Scientist: A flavin reductase from Actinomycetes sets a nanobody a mixed chemical problem. The site centres on a strand where an arginine and two histidines sit among small and oily residues, with acidic side chains close by. A binder has to satisfy charge, polarity and grease within a few residues of each other. Which side chains suit it? Here are the sequences, with positions counted straight along each chain.

Target, flavin reductase: MFRRVVGRFATGVAIVTTVDDGVDHAMTVNAFTSVSLDPLLVMFCAERTARFHDTVLASGTWAVSVLPDGLRAASEHLATRGRPIAGQLDGYRVHRGPVTGAPVLSEALAAVECRTHAVHPAGDHSIVVGEVLSLDVPNPDAEPLIFHDGRYRRIAR

Starting nanobody: QVKLQESGGGLVQPGESLTLSCAVSVRISEIYTAGWYRQAPGKQREMVASINKKGSAIYLDSVKGRFTVSRDNTKNTVKLQMNSLKPEDTAIYYCNALALKGYYAQHYWGQGTQVTVSS

Predicted structure:
Amino acid sequence: MFRRVVGRFATGVAIVTTVDDGVDHAMTVNAFTSVSLDPLLVMFCAERTARFHDTVLASGTWAVSVLPDGLRAASEHLATRGRPIAGQLDGYRVHRGPVTGAPVLSEALAAVECRTHAVHPAGDHSIVVGEVLSLDVPNPDAEPLIFHDGRYRRIAR
Amino acid sequence: QVKLQESGGGLVQPGESLTLSCAVSVRISEIYTAGWYRQAPGKQREMVASINKKGSAIYLDSVKGRFTVSRDNTKNTVKLQMNSLKPEDTAIYYCNALALKGYYAQHYWGQGTQVTVSS
């Protein structure tokens, strides 16, 4: 019932990425939003028991790649529990964020790089707030992948 | 409470070097990231360098290759080595740390130290 209700709020889909000891880590999120214009802050929510949670806090820097509608499969893969740690981003075009070195999906419609600004425990998740260090719109004509009613959707027209 | 105290600022000529130091009141092993920000008059504060627990560092593009951030766990300090200083590096430099407080982490700031590069 809770998931059904909150799923009525349509969102984009993003991949949060980081690099730790030379290893790339990634996780699908749809709990991503802007927080502040001064300073420039964004946030995402990470499950406290997910491997990504402790990794992104340890690295202290990360990137967000907003997904185009053509990357549904990447979203599904990087949301899958128990996926292998090594090679998570194999098969996707990535480049290094120029500030953080975190992997950025080259097909993203928008990307930001962040340094962690604050972490707030919130039940079974942490709210991870990031200070924006770089902004890019690498694919300005791309259409977003949408998540609504527990399903992937696309913008009409 | 986490307290940060900067030292090492001053007036230098272009091309000279300075080392900034930041004393941290908690064990530095409890700091997720530490680093340096700067603010020139009339400008927004900007991140200059950040270093995580494992010693991995990131830098503002304009200081890459000239500045180096480091952590000294035995002295509970964070340092910024600034080489090949330019007039555009003139600013107040602030030490910053993301530290654990109970169940959450937040940034703490020092009072700042002035760096002035003449001409």

Colleague: One caution covers everything I say: structures and outcomes alike are computed, not measured, each effect coming from how a structure prediction model rates one interface against another.

Scientist: The starting design is the current lead, then. Does the H to N variant at position 107, in CDR3, enhance binding of the binder to the target?

Colleague: Yes, it is predicted to enhance binding, so N107 joins the current lead. H107 lies against the target's H117, and its side chain hydrogen-bonds to the backbone of T116. N107 keeps the packing and bonds to the backbone of H117 instead. Perhaps a smaller, neutral amide simply suits this polar stretch better.

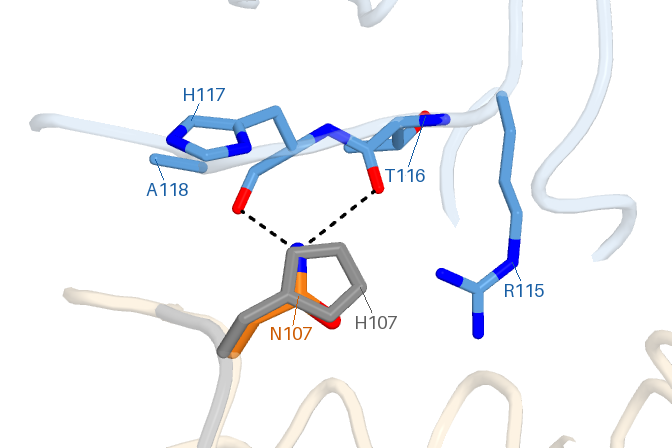
H to N at position 107, with the old side chain in gray, the new one in orange, and the target's R115, T116, H117 and A118 in blue. Only one of the repeated predictions is pictured each time, with dashes for its possible hydrogen bonds; some don't hold up in repeat predictions, and the text doesn't count them.

Scientist: Evaluate a double variant in CDR3, Y to W at position 103 with N to K at position 107: better binder, worse binder, or equivalent?

Colleague: Worse binder, by prediction, and the current lead stays. Y103 packs on the target's P121, while W103 hardly reaches it. K107 gains a salt bridge with the target's E131, but it also brings a positive charge close to R115. That repulsion may cost something, though the two mutations can't be separated.

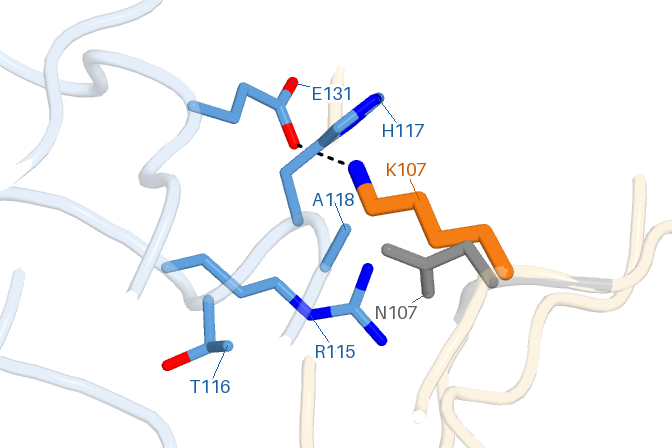
N to K at position 107, shown with the target's R115, T116, H117, A118 and E131.

Scientist: What would you expect L to M at position 98, also in CDR3, to do to the strength of binding, if anything?

Colleague: Probably weaken it, so L98 stays. Both side chains are oily and both pack on the target's T116. The listed contacts don't explain the loss.

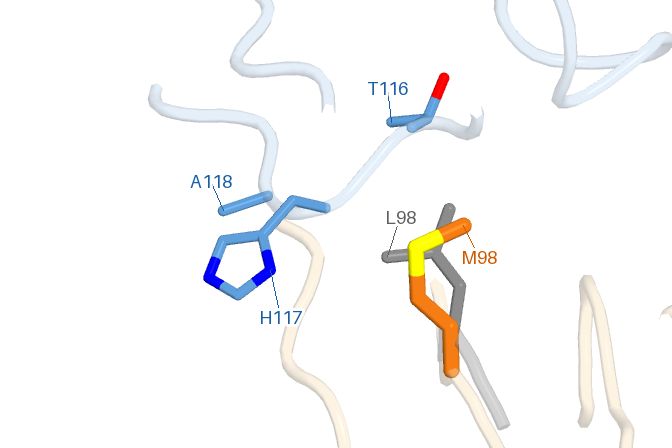
L to M at position 98, shown with the target's T116, H117 and A118.

Scientist: Does the S to Q variant at position 50, in CDR2, enhance binding?

Colleague: No, it is predicted to reduce binding, and the current lead is unchanged. S50 packs on the target's R115 and hydrogen-bonds to it, and Q50 does both as well. The neighbours change, though: T33 loses its hydrogen bond to R115, and N107 gives up its packing on H117 for a bond to R115. The longer side chain may be crowding them.

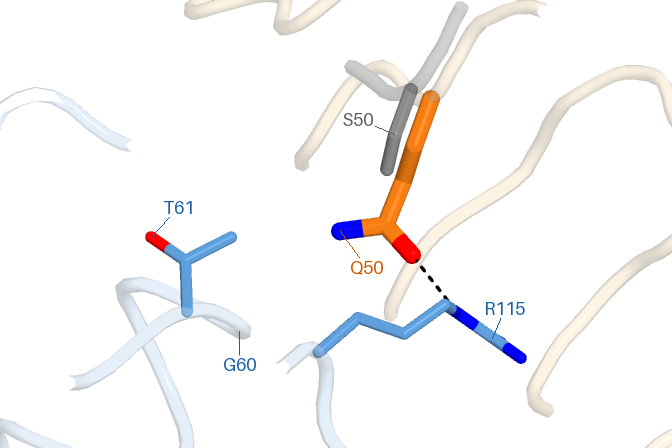
S to Q at position 50, shown with the target's G60, T61 and R115.

Scientist: Evaluate A to Y at position 105, in CDR3: better, worse, or equivalent?

Colleague: Worse binder, as modelled, so A105 remains. Its backbone pairs with the backbone of the target's V119, and its small side chain rests on the same residue. Y105 retains both contacts, so the loss isn't visible in them; the added bulk may be the trouble.

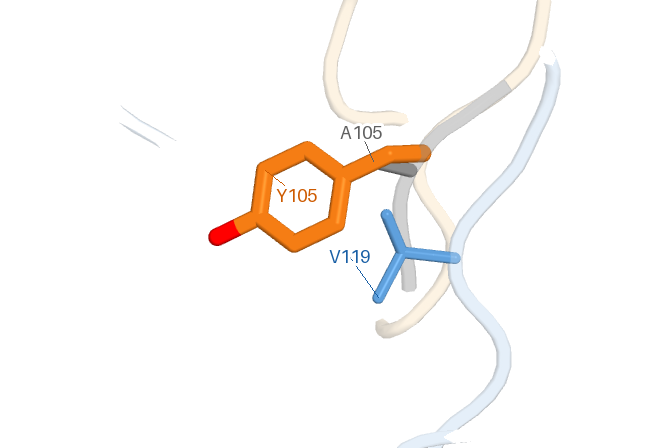
A to Y at position 105, shown with the target's V119.

Scientist: And A to R at position 34, in CDR1, together with S to L at position 50? What should that do to the strength of binding?

Colleague: Probably weaken it, and neither mutation is kept. A34 only grazes the target's R115, and R34 finds no steady partner. L50 still packs on R115 but can't hydrogen-bond to it as S50 does. Losing that polar contact is a plausible cost, but the pair was only tried together.

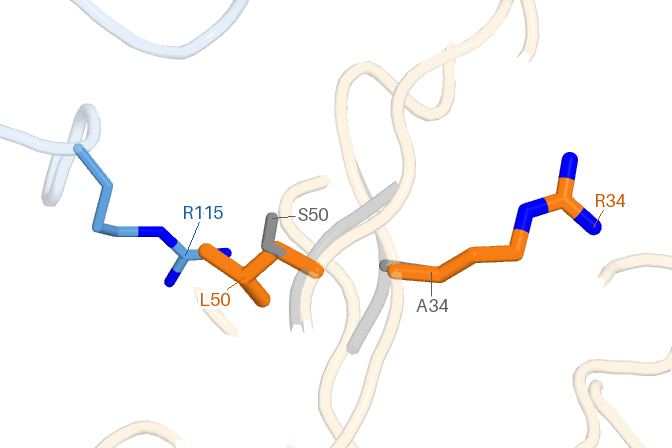
S to L at position 50 and A to R at position 34, shown with the target's R115.

Scientist: Does a variant with T to Q at position 33, in CDR1, and Y to E at position 103 enhance binding?

Colleague: Yes, enhanced binding is predicted, and both mutations enter the current lead. T33 packs on the target's G60 and hydrogen-bonds to R115. Q33 packs on both, without that bond. E103 still packs on P121, as Y103 does. The longer Q33 may cover R115 better, but nothing here says which mutation deserves the credit.

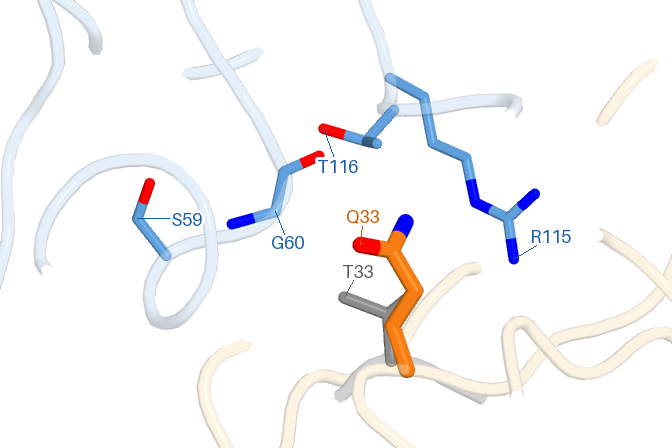
T to Q at position 33, shown with the target's S59, G60, R115 and T116.

Scientist: Evaluate L to G at position 98 with Y to K at position 104, both in CDR3.

Colleague: A much worse binder, by prediction; the current lead holds. G98 has no side chain to pack on the target's T116, and although the binder's Y32 moves onto T116, that doesn't rescue the design. Y104 packs on H120 and P121, whereas K104 only brushes them. Lost packing at both positions is the likely reason, in unknown shares.

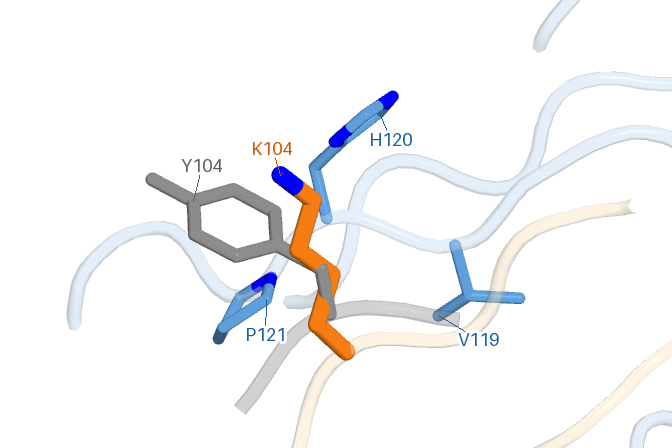
Y to K at position 104, shown with the target's V119, H120 and P121.

Scientist: What would you expect from G to S at position 35, in CDR1, with N to R at position 107?

Colleague: Probably a large weakening, so both are dropped. The model doesn't settle on a reliable placement for this variant, so there are no new contacts to interpret. In the current lead, G35 lightly touches the target's R115 and N107 bonds to the backbone of H117. A positive R107 near R115 could be unfavourable, but that is only an inference.

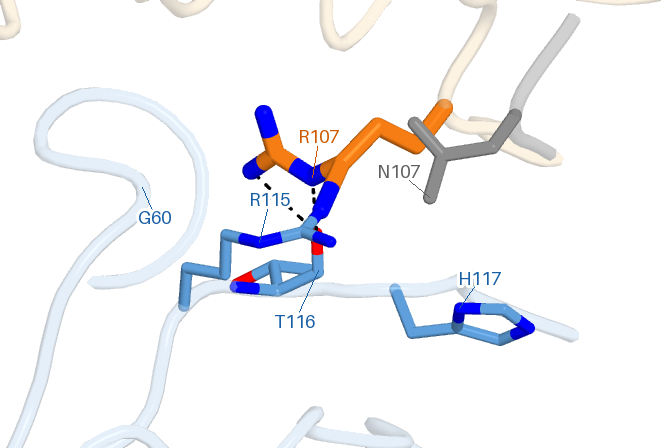
N to R at position 107, shown with the target's G60, R115, T116 and H117.

Scientist: Does the Y to W variant at position 104 enhance binding?

Colleague: No, binding is predicted to be essentially unaltered, and Y104 stays. Either aromatic ring packs on the target's H120 and P121, so one seems to stand in for the other.

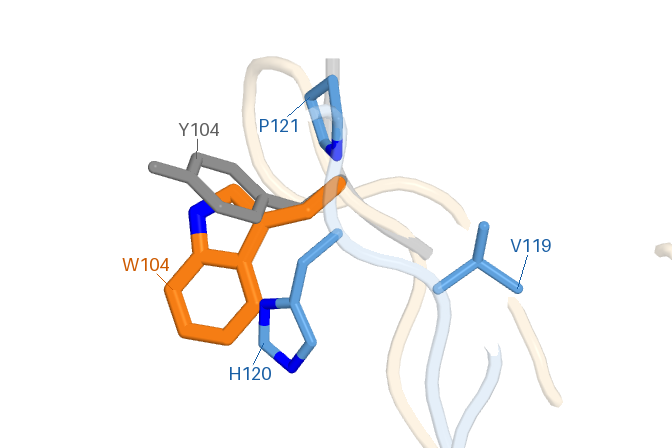
Y to W at position 104, shown with the target's V119, H120 and P121.

Scientist: Evaluate N to G at position 96 with A to R at position 105, both in CDR3.

Colleague: A far worse binder, as computed, and the current lead stands. Again the predicted placement is too uncertain to read. What is at stake is clear: N96 hydrogen-bonds to the target's R115, which a glycine side chain cannot do, and A105 sits snugly on V119, where arginine is large and charged. Either could contribute.

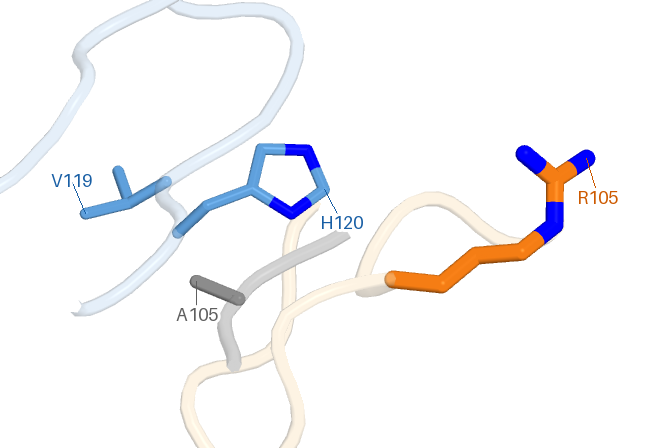
A to R at position 105, laid onto the earlier design's pose, with the target's V119 and H120.

Scientist: What should K to A at position 53, in CDR2, with Y to S at position 104 do to the strength of binding?

Colleague: Probably strengthen it, so both go into the current lead. Position 53 has no steady target contact before or after. S104 gives up the packing on P121 but stays on H120 and hydrogen-bonds to it, and I58 now also packs on the target's T61. A small polar group may suit H120, though the two mutations came as a pair.

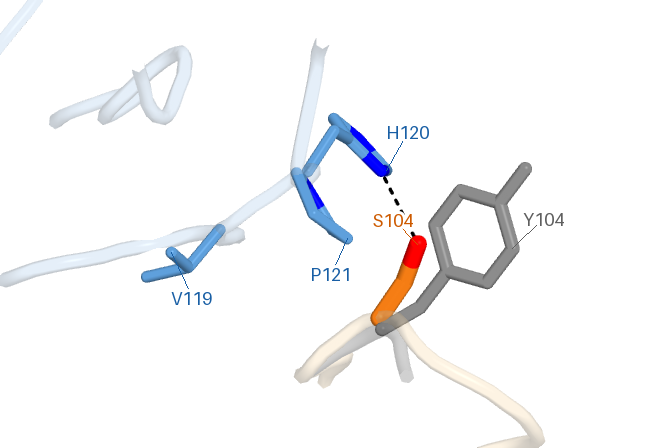
Y to S at position 104, shown with the target's V119, H120 and P121.

Scientist: Does L to N at position 98 enhance binding in this new background?

Colleague: No, it is predicted to reduce binding, and L98 is retained. N98 swaps the packing on the target's T116 for a hydrogen bond to the backbone of H117. Meanwhile S104 loses its contacts with H120. The new polar bond apparently doesn't repay what is lost.

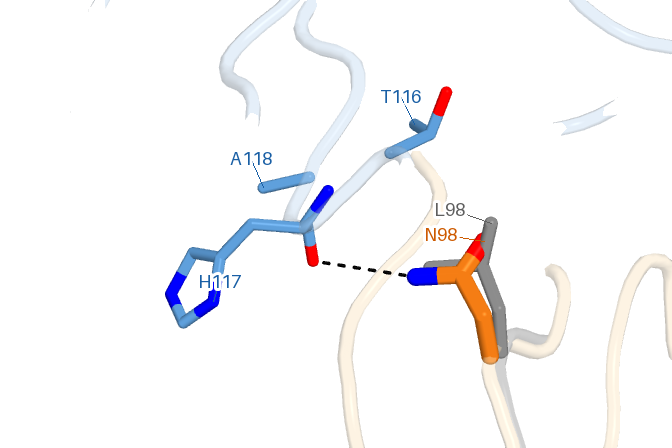
L to N at position 98, shown with the target's T116, H117 and A118.

Scientist: Evaluate L to E at the same position.

Colleague: A much worse binder, by prediction, so L98 stays again. E98 only skims the target's T116, H117 and A118, and S104 once more loses H120. E103 picks up a salt bridge with the target's R48, which isn't enough. A charge seems a poor replacement for an oily side chain here.

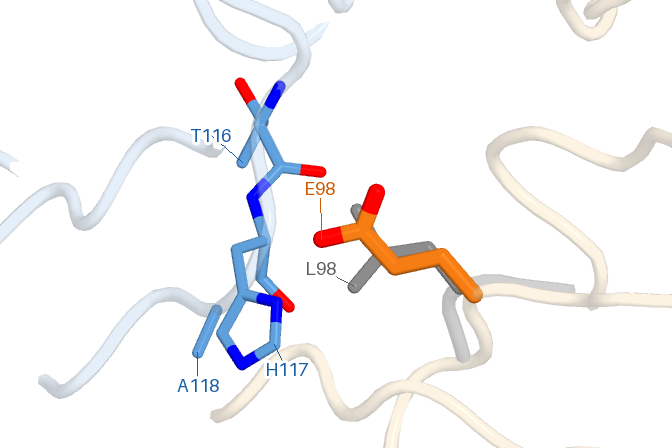
L to E at position 98, shown with the target's T116, H117 and A118.

Scientist: And Y to F at position 32, in CDR1, with Q to L at position 106, in CDR3?

Colleague: Probably nothing, so the current lead is kept. F32 grazes the target's L57 just as Y32 does, and L106 touches H117 and H120 as lightly as Q106, adding a brush with A118. Light contacts at the rim plausibly leave little to gain or lose.

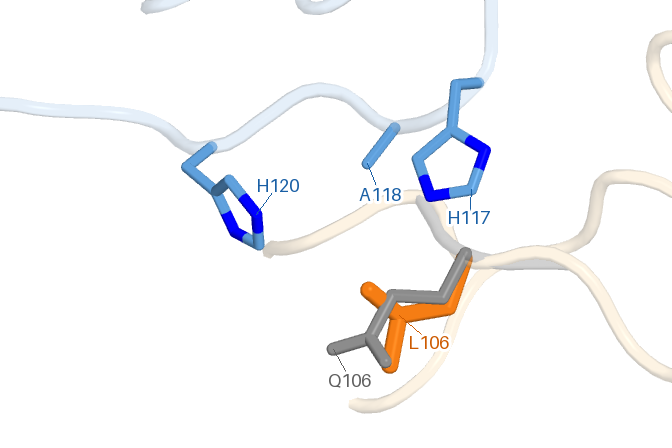
Q to L at position 106, shown with the target's H117, A118 and H120.

Scientist: With no more variants to weigh, where does the design end up?

Colleague: The best is the lead carrying Q33, A53, E103, S104 and N107, predicted to bind far better than the start.

Final nanobody: QVKLQESGGGLVQPGESLTLSCAVSVRISEIYQAGWYRQAPGKQREMVASINAKGSAIYLDSVKGRFTVSRDNTKNTVKLQMNSLKPEDTAIYYCNALALKGESAQNYWGQGTQVTVSS

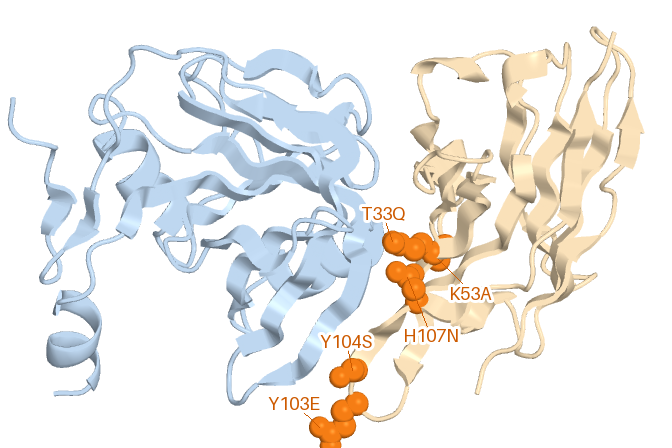
The whole final complex, target in pale blue and binder in pale orange, with the side chains that differ from the start as orange spheres.

Scientist: So what does this target want from a binder?

Colleague: The predictions favor an oily L98 against T116; every replacement tried there does worse, although G98 was tested only alongside K104. They favor a small A105 pairing with V119's backbone, and a small polar S50 on R115. At position 107 they favor a neutral N bonding to H117's backbone. Positive charge there is best avoided, with the doubt that K107 and R107 each came with a second mutation. Position 104 is more tolerant: Y and W rate alike, and S looks good in its pair. Q33 and E103 are favored only as a pair.

Scientist: And the positions nobody varied?

Colleague: In the final model, K54 forms salt bridges with D20 and D21, Y37 hydrogen-bonds to R115 and E131, N52 bonds to S59's backbone, and I58 and M47 supply oily packing, M47 on L133. Their chemistry fits, so keeping them is sensible, but their importance is untested.